The target was a DUF4279 domain-containing protein from Micromonosporaceae.

Target sequence: MNGETWARVSLRIVSPSLTIQEIDQLLSRTSSARQGNLWAVDLTADSAVALNEQLQIAKDYLQSKAGVLEEMTDSEVNLSIGWTPRSPQDGIVMDAEMIALMSRIRCYVLLDTYLD

Starting antibody Fv, with VH and VL each numbered sequentially: VH: EVQLQQSGPELVQPGASVKISCKTSGYNFTTSGSHWVKQSHGKSLEWIGGIFNVLNKISYKQSFKDKATLTVDKSSSTAYMELNSLTSEDSAVYYCATTYKGYWGQGTLVTVSA VL: DILLTQSPAILSVSPGERVSFSCRASQSVASFLHWFQQRINGSPRLLIEYATSSASGIPSRFSGSGSGTDFTLTINSVESEDIADYYCQQKYGGTLTFGSGTKLEIK

Computed backbone of the complex, before any changes:
Amino acid sequence: MNGETWARVSLRIVSPSLTIQEIDQLLSRTSSARQGNLWAVDLTADSAVALNEQLQIAKDYLQSKAGVLEEMTDSEVNLSIGWTPRSPQDGIVMDAEMIALMSRIRCYVLLDTYLD
Amino acid sequence: EVQLQQSGPELVQPGASVKISCKTSGYNFTTSGSHWVKQSHGKSLEWIGGIFNVLNKISYKQSFKDKATLTVDKSSSTAYMELNSLTSEDSAVYYCATTYKGYWGQGTLVTVSA
Amino acid sequence: DILLTQSPAILSVSPGERVSFSCRASQSVASFLHWFQQRINGSPRLLIEYATSSASGIPSRFSGSGSGTDFTLTINSVESEDIADYYCQQKYGGTLTFGSGTKLEIK
């Protein structure tokens, strides 16, 4: 049996002008990254939660912080999605509202697909 | 509609102080920031400083640290800049601008009479 | 401080010509460079943000390119309403810097 299905949706930020602690305060989450200038948080604690559910959790969080994220105008922001497809023809859905939100906050997607 | 409405022109004597207001509407002032920019007649734009309201983080260009004082009043969505110890070199148009989508006020002319 | 050098100081062109404005940064600002237009007696107006993205309501004749230290604003067919001063601006590393500006004149 190949490995279990899993997903990991993380928000990642690099800022030349904000400290990790300032970003923690702005986003009400504590960075788990060990690199000095990288702020990173897994938006769902349990990697066994289905990817589409994790994306909805990420959407709700990003919507709640959209005003602050938009104002981080010298930061690079990305949503990192690591996942294992459940079948050879599996996919990811991001609805139009999430796409518009990510455009508003200049958040790009890093998709990392693991095949067995 | 985003609006930044600055206070009117000032004619002042050397050595005086002036406080310029920038009343904002049409966006979330509390989660945004404000910047102040000087433009002397016929010259380029010069950043003075800014405030990121959520953090109460104030940054100044080094040359303006002893000249300008930036404050905000979150309850009225208004940013302020006070210029002290005015000289003829301070005569300029002063702009406020948002970090939110780069909106600018109409400018405030300050003239320091010789 | 990051210095932005704009060249030339004055561009004089005929209507319908293609014109390009240069902005060079003293160190990399990645893509965090923005272009503003200021007509006589007007406030600055954002044209291009993040080097290449047009601001809302900006005519398609305006475009931006570049990254790192070398940036270009282009008007592909100049119109009389484009008579203005043009500034580049960066906010990378905690402070804002403006270029000295390029004046566009129409012959």

All structures here were computed, so every effect on binding is a prediction rather than a measurement.

The first mutant combined VH T99Y in CDR-H3 with VL Y92L in CDR-L3, and it ranked far lower than the starting antibody. VH Thr99 had hydrogen-bonded to target Glu71, while VL Tyr92 had rested against target Pro16. The mutant could not be placed reliably on the target, and the harm could not be assigned to either mutation. The starting antibody remained the parent sequence, the design on which further mutations were made.

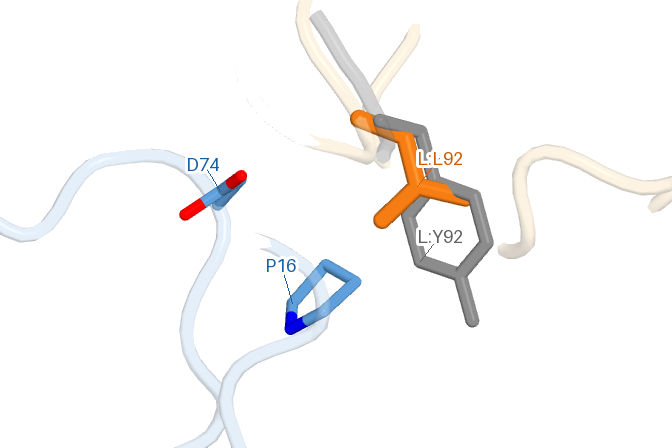
VL Y92L is overlaid on the earlier pose near target Pro16 and Asp74, with the old side chain gray, the new one orange and target residues blue. Throughout, dashed lines are the polar contacts of just the one model drawn; the text follows the consensus of the predictions, so the two can differ.

VH S32V in CDR-H1 was paired with VH Y100P in CDR-H3. This mutant also ranked far lower, with no dependable binding mode. Both original residues had hydrogen-bonded to target Glu71, Tyr100 through its backbone. Valine lacks serine's hydroxyl, and proline has no backbone NH and restricts loop shape, so either could have disturbed that arrangement. Neither was kept.

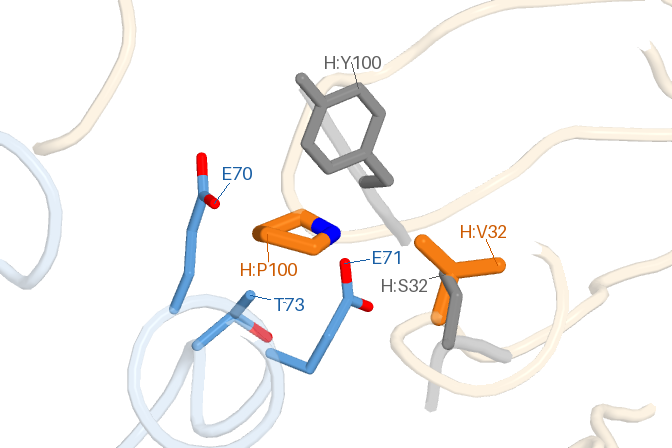
VH S32V and Y100P are superimposed on the earlier pose beside target Glu70, Glu71 and Thr73.

With VL F32I in CDR-L1, predicted binding was essentially unchanged. The phenylalanine had lain along target Thr73, Asp74, Ser75 and Glu76, whereas isoleucine reached only Asp74. A new hydrogen bond from the VL Gly94 backbone to target Asp74 may have offset the lost packing, or the ring may have contributed little. The parent sequence kept phenylalanine.

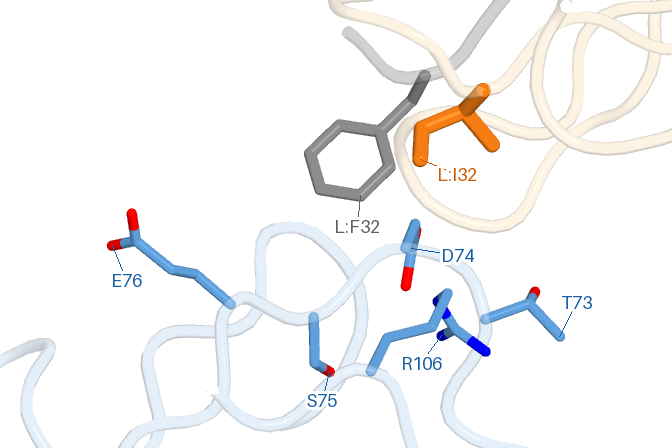
VL F32I is shown with target Thr73, Asp74, Ser75, Glu76 and Arg106.

The CDR-H1 mutant VH T31D was predicted to bind more tightly. Threonine had packed against target Val68; aspartate instead formed a salt bridge with Lys65 on the same helix. The antibody also shifted on the target. VH His35 gained a hydrogen bond to target Glu71 as VH Ser32 lost its own, VH Thr99 packed against that glutamate, and VH Lys57 met target Leu18. VL Phe32 left target Thr73 and Asp74. The new charge pair plausibly drove the gain, although the rearrangement may have shared in it. T31D entered the parent sequence.

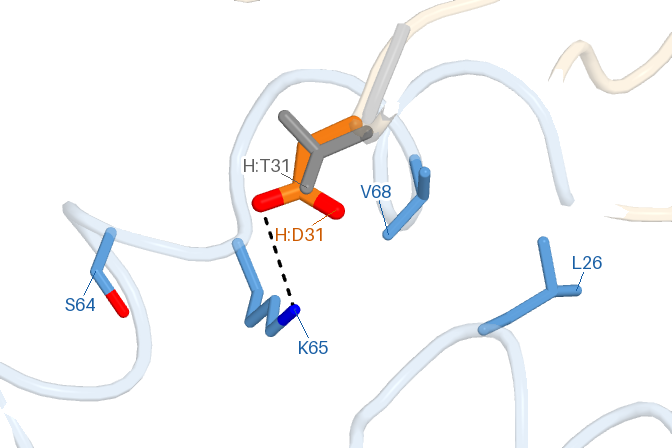
VH T31D is shown near target Leu26, Ser64, Lys65 and Val68, with the old binder laid onto the new pose.

Combining VH F52E in CDR-H2 with VL Y50V in CDR-L2 gave a mutant that ranked far below this new parent sequence. VH Phe52 had nestled among target Leu18, Leu26, Glu71 and Met72, and VL Tyr50 had hydrogen-bonded to target Glu70 while leaning on Arg104. No convincing complex emerged. A carboxylate would be expected to fit poorly in a largely hydrophobic patch beside another glutamate, but the loss of the VL ring could also have mattered.

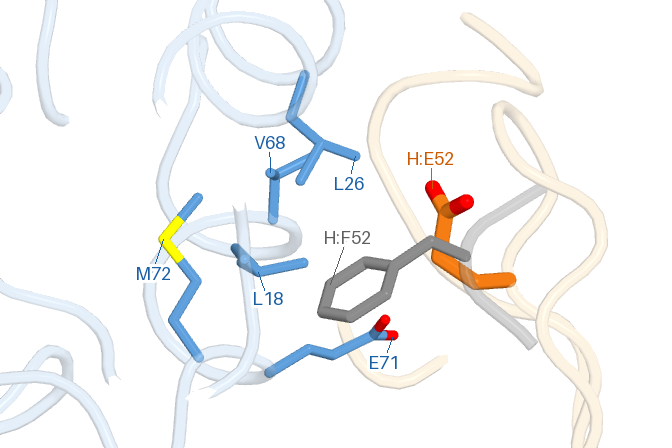
VH F52E is shown among target Leu18, Leu26, Val68, Glu71 and Met72.

VL S31E in CDR-L1 left the ranking about where it was and was not kept. Neither serine nor glutamate made a persistent contact with the target, so the added charge apparently had little to attract or repel.

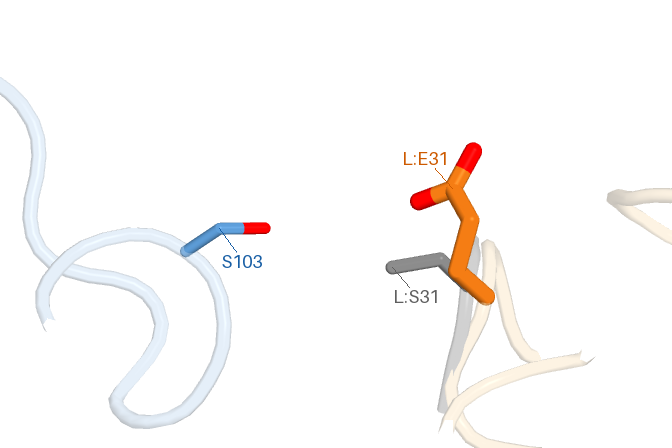
VL S31E is shown with target Ser103.

The next mutant carried VH H35G in CDR-H1 and VH L55W in CDR-H2. It ranked far lower, and its position on the target was uncertain. VH His35 had packed against and hydrogen-bonded to target Glu71, while VH Leu55 had covered target Glu22, Gln25 and Leu26 on a helix face. Glycine removed a polar partner and tryptophan may have crowded the helix, but their effects were not separated.

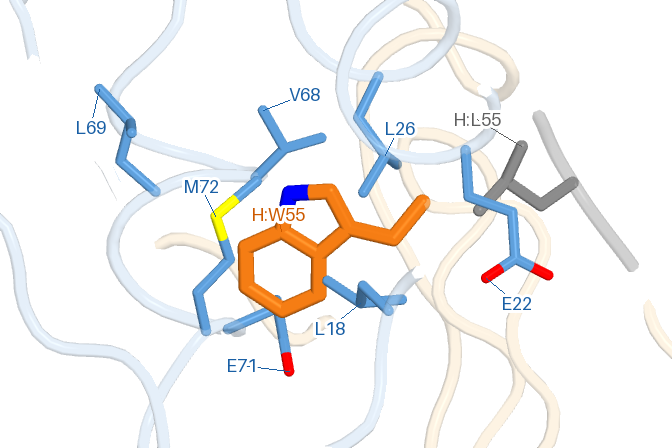
VH L55W is overlaid on the earlier pose with target Leu18, Glu22, Leu26, Val68, Leu69, Glu71 and Met72.

VH G33A in CDR-H1 and VL G94T in CDR-L3 were made together, and the mutant was predicted to bind much more tightly. VH Gly33 had only grazed target Glu71, whereas alanine packed against it. At VL position 94, a backbone hydrogen bond to target Thr73 gave way to threonine packing against Asp74 in the same loop. VH Phe52 exchanged target Leu18 for Val68, and the VL Tyr92 backbone gained a hydrogen bond to target Arg106. Target Thr73 also lost its packing with VL Lys91 and its backbone-to-backbone bond with VL Gly93.

Small side chains in place of glycine can fill gaps and limit loop flexibility, either of which might explain the gain. Neither mutation was tested alone, and both joined the parent sequence.

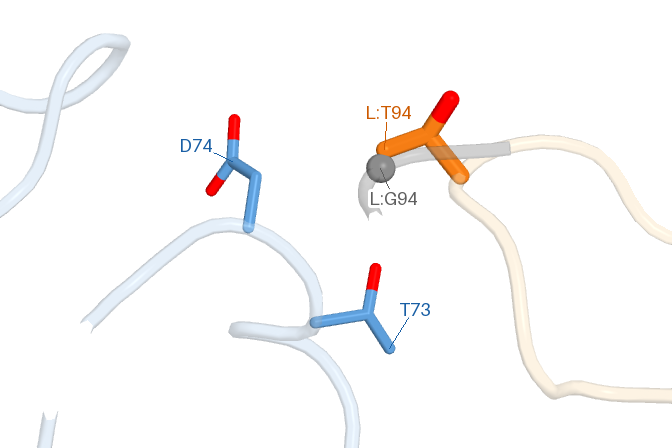
VL G94T is shown beside target Thr73 and Asp74.

The CDR-L2 mutant VL Y50F ranked about level with the parent sequence. Removing the hydroxyl cost the hydrogen bond to target Glu70, but the ring still lay against target Arg104. That bond therefore seemed to add little, as often happens when water can satisfy the same groups. Tyrosine was retained.

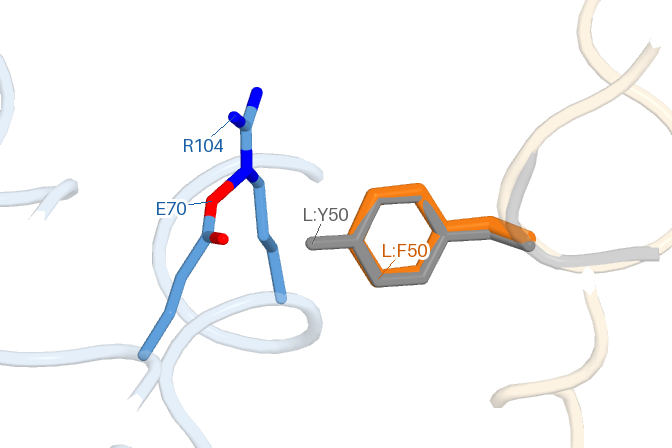
VL Y50F is shown with target Glu70 and Arg104.

VH Y100L in CDR-H3, together with VL K91R in CDR-L3, was predicted to make the antibody bind more weakly. Neither residue at VH position 100 held a steady contact. Arginine at VL position 91 preserved both the salt bridge to target Glu71 and the backbone hydrogen bond to target Arg106. The contacts thus did not explain the decline, and the pair was dropped.

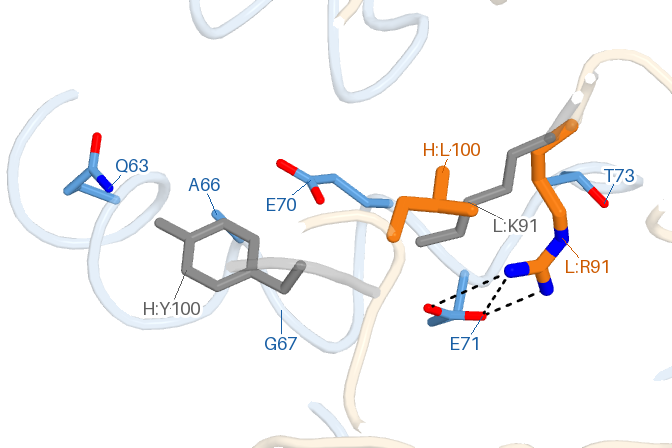
VL K91R and VH Y100L are shown with target Gln63, Ala66, Gly67, Glu70, Glu71 and Thr73.

The mutant VH D31Q ranked lower than the parent sequence. Glutamine still packed against target Lys65, but offered a neutral hydrogen bond where aspartate had made a salt bridge. This suggested that the negative charge was part of what made aspartate useful in CDR-H1.

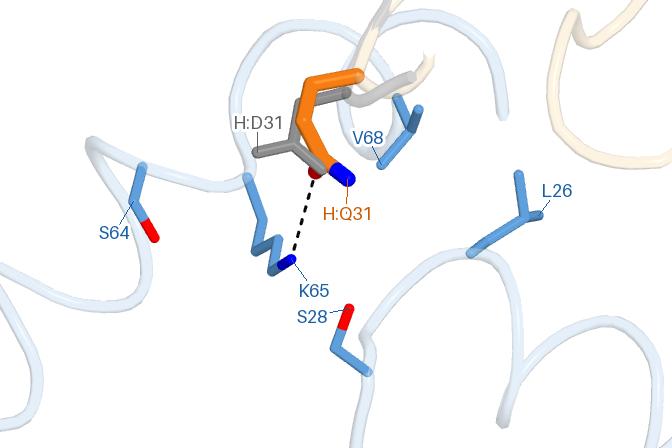
VH D31Q is shown near target Leu26, Ser28, Ser64, Lys65 and Val68.

Two CDR-H2 mutations, VH F52W and VH K57E, produced a mutant that ranked far lower and had no trustworthy placement on the target. VH Phe52 had fitted against target Leu26, Val68 and Glu71. VH Lys57 had formed a salt bridge with target Glu22, hydrogen-bonded to the backbone of target Ser17 and lain across target Leu18 and Glu22. Reversing its charge probably turned attraction into repulsion, and the larger tryptophan ring may have been hard to accommodate. Either could have caused the fall, and both were discarded.

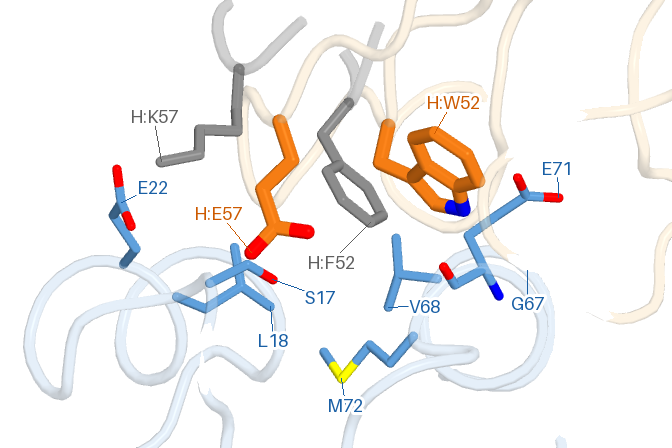
VH F52W and K57E are overlaid on the earlier pose with target Ser17, Leu18, Glu22, Gly67, Val68, Glu71 and Met72.

Tested alone, VH Y100P made no appreciable difference to the ranking and was not adopted. Proline touched target Gly67, where tyrosine had made no lasting contact. CDR-H3 evidently tolerated proline in this setting. That did not prove VH S32V responsible for the earlier double mutant's fall, because the pose had since shifted and the VH Tyr100 backbone no longer bonded to target Glu71.

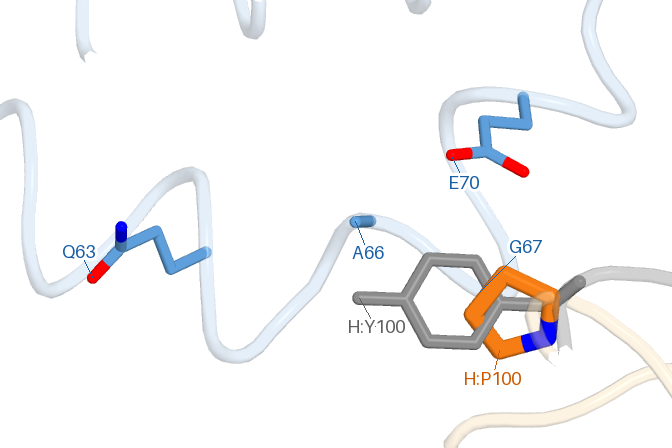
VH Y100P is shown with target Gln63, Ala66, Gly67 and Glu70.

The CDR-H2 mutant VH L55E was predicted to bind far more weakly. Leucine had packed against target Glu22, Gln25 and Leu26, and with glutamate in its place no reliable complex was found. The mutation probably removed hydrophobic cover from target Leu26 while bringing a like charge close to target Glu22. Because it was made alone, it showed that this position was sensitive in its own right. Leucine stayed.

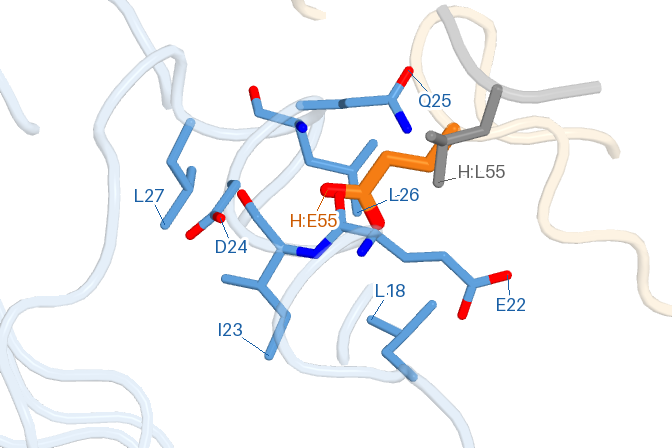
VH L55E is superimposed on the earlier pose near target Leu18, Glu22, Gln25 and Leu26.

With VH D31W in CDR-H1, the antibody ranked far below the parent sequence. Aspartate's salt bridge and packing with target Lys65 were both lost, and tryptophan lay instead against target Gln25 and Leu26 on another helix. The new packing apparently could not replace the interaction with lysine, despite the much larger side chain.

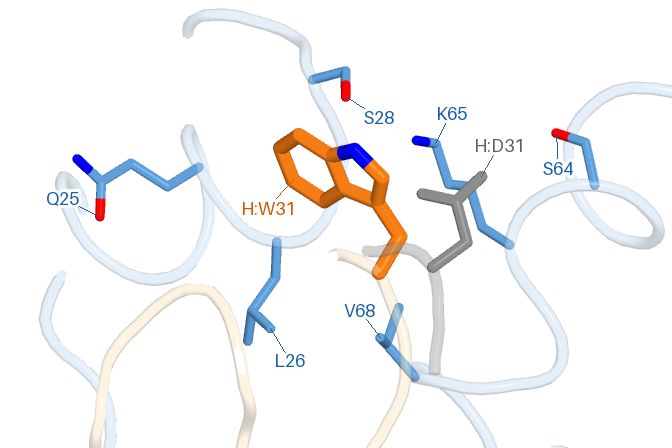
VH D31W is shown with target Gln25, Leu26, Ser28, Ser64, Lys65 and Val68.

The CDR-H3 mutant VH T99F ranked higher. Like threonine before it, phenylalanine only brushed target Glu71, so its own contacts did not account for the gain. Elsewhere, VH His35 gained packing against target Glu71 and VH Tyr100 formed a hydrogen bond to target Gln63. The ring may have acted indirectly, by positioning these residues. The similar tyrosine had appeared in a mutant that ranked far lower, but that one also carried VL Y92L and was made while VH Thr99 still hydrogen-bonded to target Glu71. T99F was added to the parent sequence.

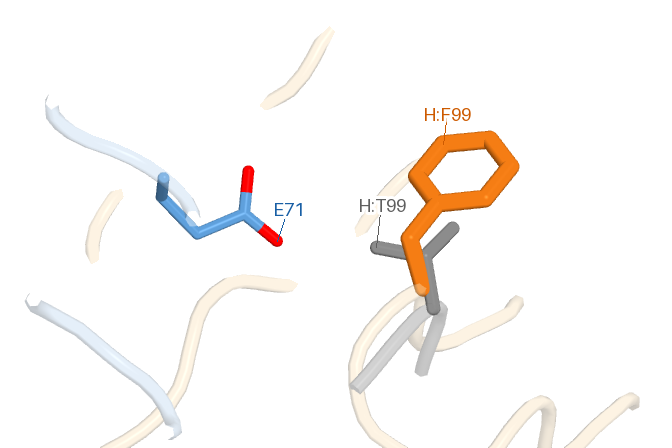
VH T99F is shown beside target Glu71.

VH D31E in CDR-H1 gave a mutant predicted to bind far more weakly than this parent sequence. Glutamate kept the salt bridge to target Lys65 but no longer packed against it. VH Phe52 also parted from target Val68, VH Tyr100 lost its hydrogen bond to target Gln63, and VL Lys91 lost its salt bridge to target Glu71. One extra methylene group may have preserved the charge pair only by displacing the surrounding interface. Together with the glutamine and tryptophan mutants, this suggested that the position needed short reach as well as negative charge, and aspartate was retained.

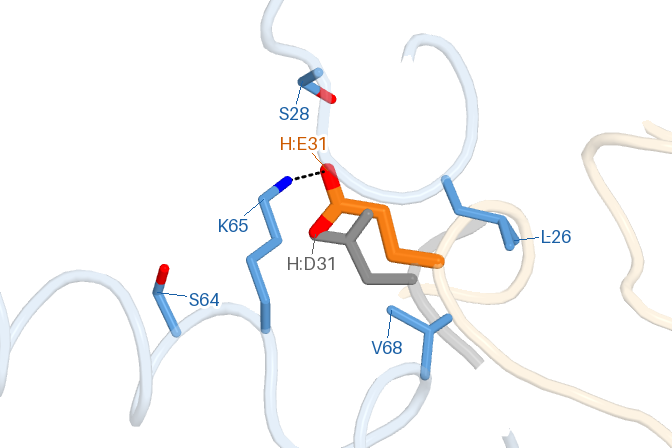
VH D31E is shown near target Leu26, Ser28, Ser64, Lys65 and Val68.

A mutant with VH S32T in CDR-H1 and VL S31I in CDR-L1 ranked about the same as the parent sequence. Threonine skimmed target Gly67 and Val68 just as serine had, and isoleucine made only a glancing contact with target Ser103. A backbone-to-backbone hydrogen bond appeared between VH Asp31 and target Val68, while the VL Gly93 backbone lost its bond to target Thr73. These changes may have cancelled, and neither mutation was kept.

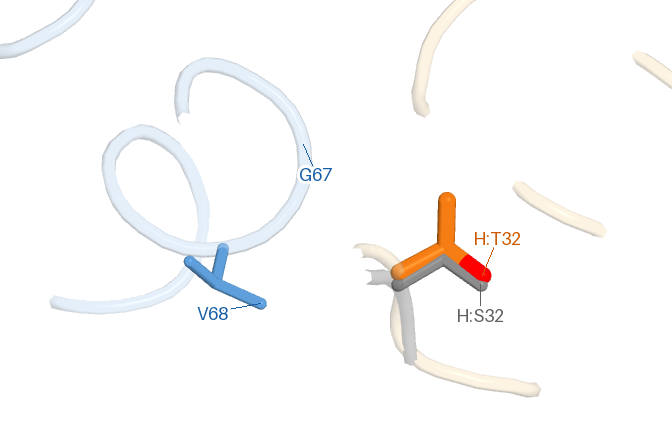
VH S32T is shown with target Gly67 and Val68.

The best design carried VH T31D, G33A and T99F together with VL G94T. It ranked far higher than the starting antibody, and its interface was predicted with confidence.

Final sequence: VH: EVQLQQSGPELVQPGASVKISCKTSGYNFTDSASHWVKQSHGKSLEWIGGIFNVLNKISYKQSFKDKATLTVDKSSSTAYMELNSLTSEDSAVYYCATFYKGYWGQGTLVTVSA VL: DILLTQSPAILSVSPGERVSFSCRASQSVASFLHWFQQRINGSPRLLIEYATSSASGIPSRFSGSGSGTDFTLTINSVESEDIADYYCQQKYGTTLTFGSGTKLEIK

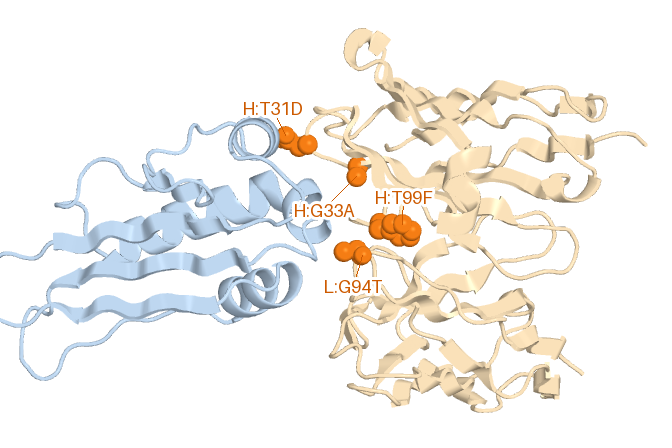
The whole final complex is shown with the target pale blue, the binder pale orange and the side chains that differ from the start as orange spheres.

The predictions favored a binder that surrounded target Glu71 and covered the hydrophobic patch beside it. VH His35 supplied a hydrogen bond to that glutamate, VL Lys91 a salt bridge and VH Ala33 close packing. The nonpolar VH Phe52, Val54 and Leu55 covered target Leu26, with the phenylalanine also reaching target Val68. Two further charge pairs joined VH Lys57 to target Glu22 and VH Asp31 to target Lys65. Single mutations gave the clearest support for a short acidic side chain at VH position 31, leucine over an acid at VH position 55, and phenylalanine over threonine at VH position 99. Alanine at VH position 33 and threonine at VL position 94 were favored as a pair.

VL positions 31, 32 and 50 and VH position 100 each tolerated a single substitution without gain. The predictions argued against lengthening or neutralizing VH Asp31 and against placing an acid at VH position 55. Less directly, since the evidence came from double mutants, they also disfavored acids at VH positions 52 and 57, tryptophan at VH positions 52 and 55, and removal of the groups that hydrogen-bonded to target Glu71.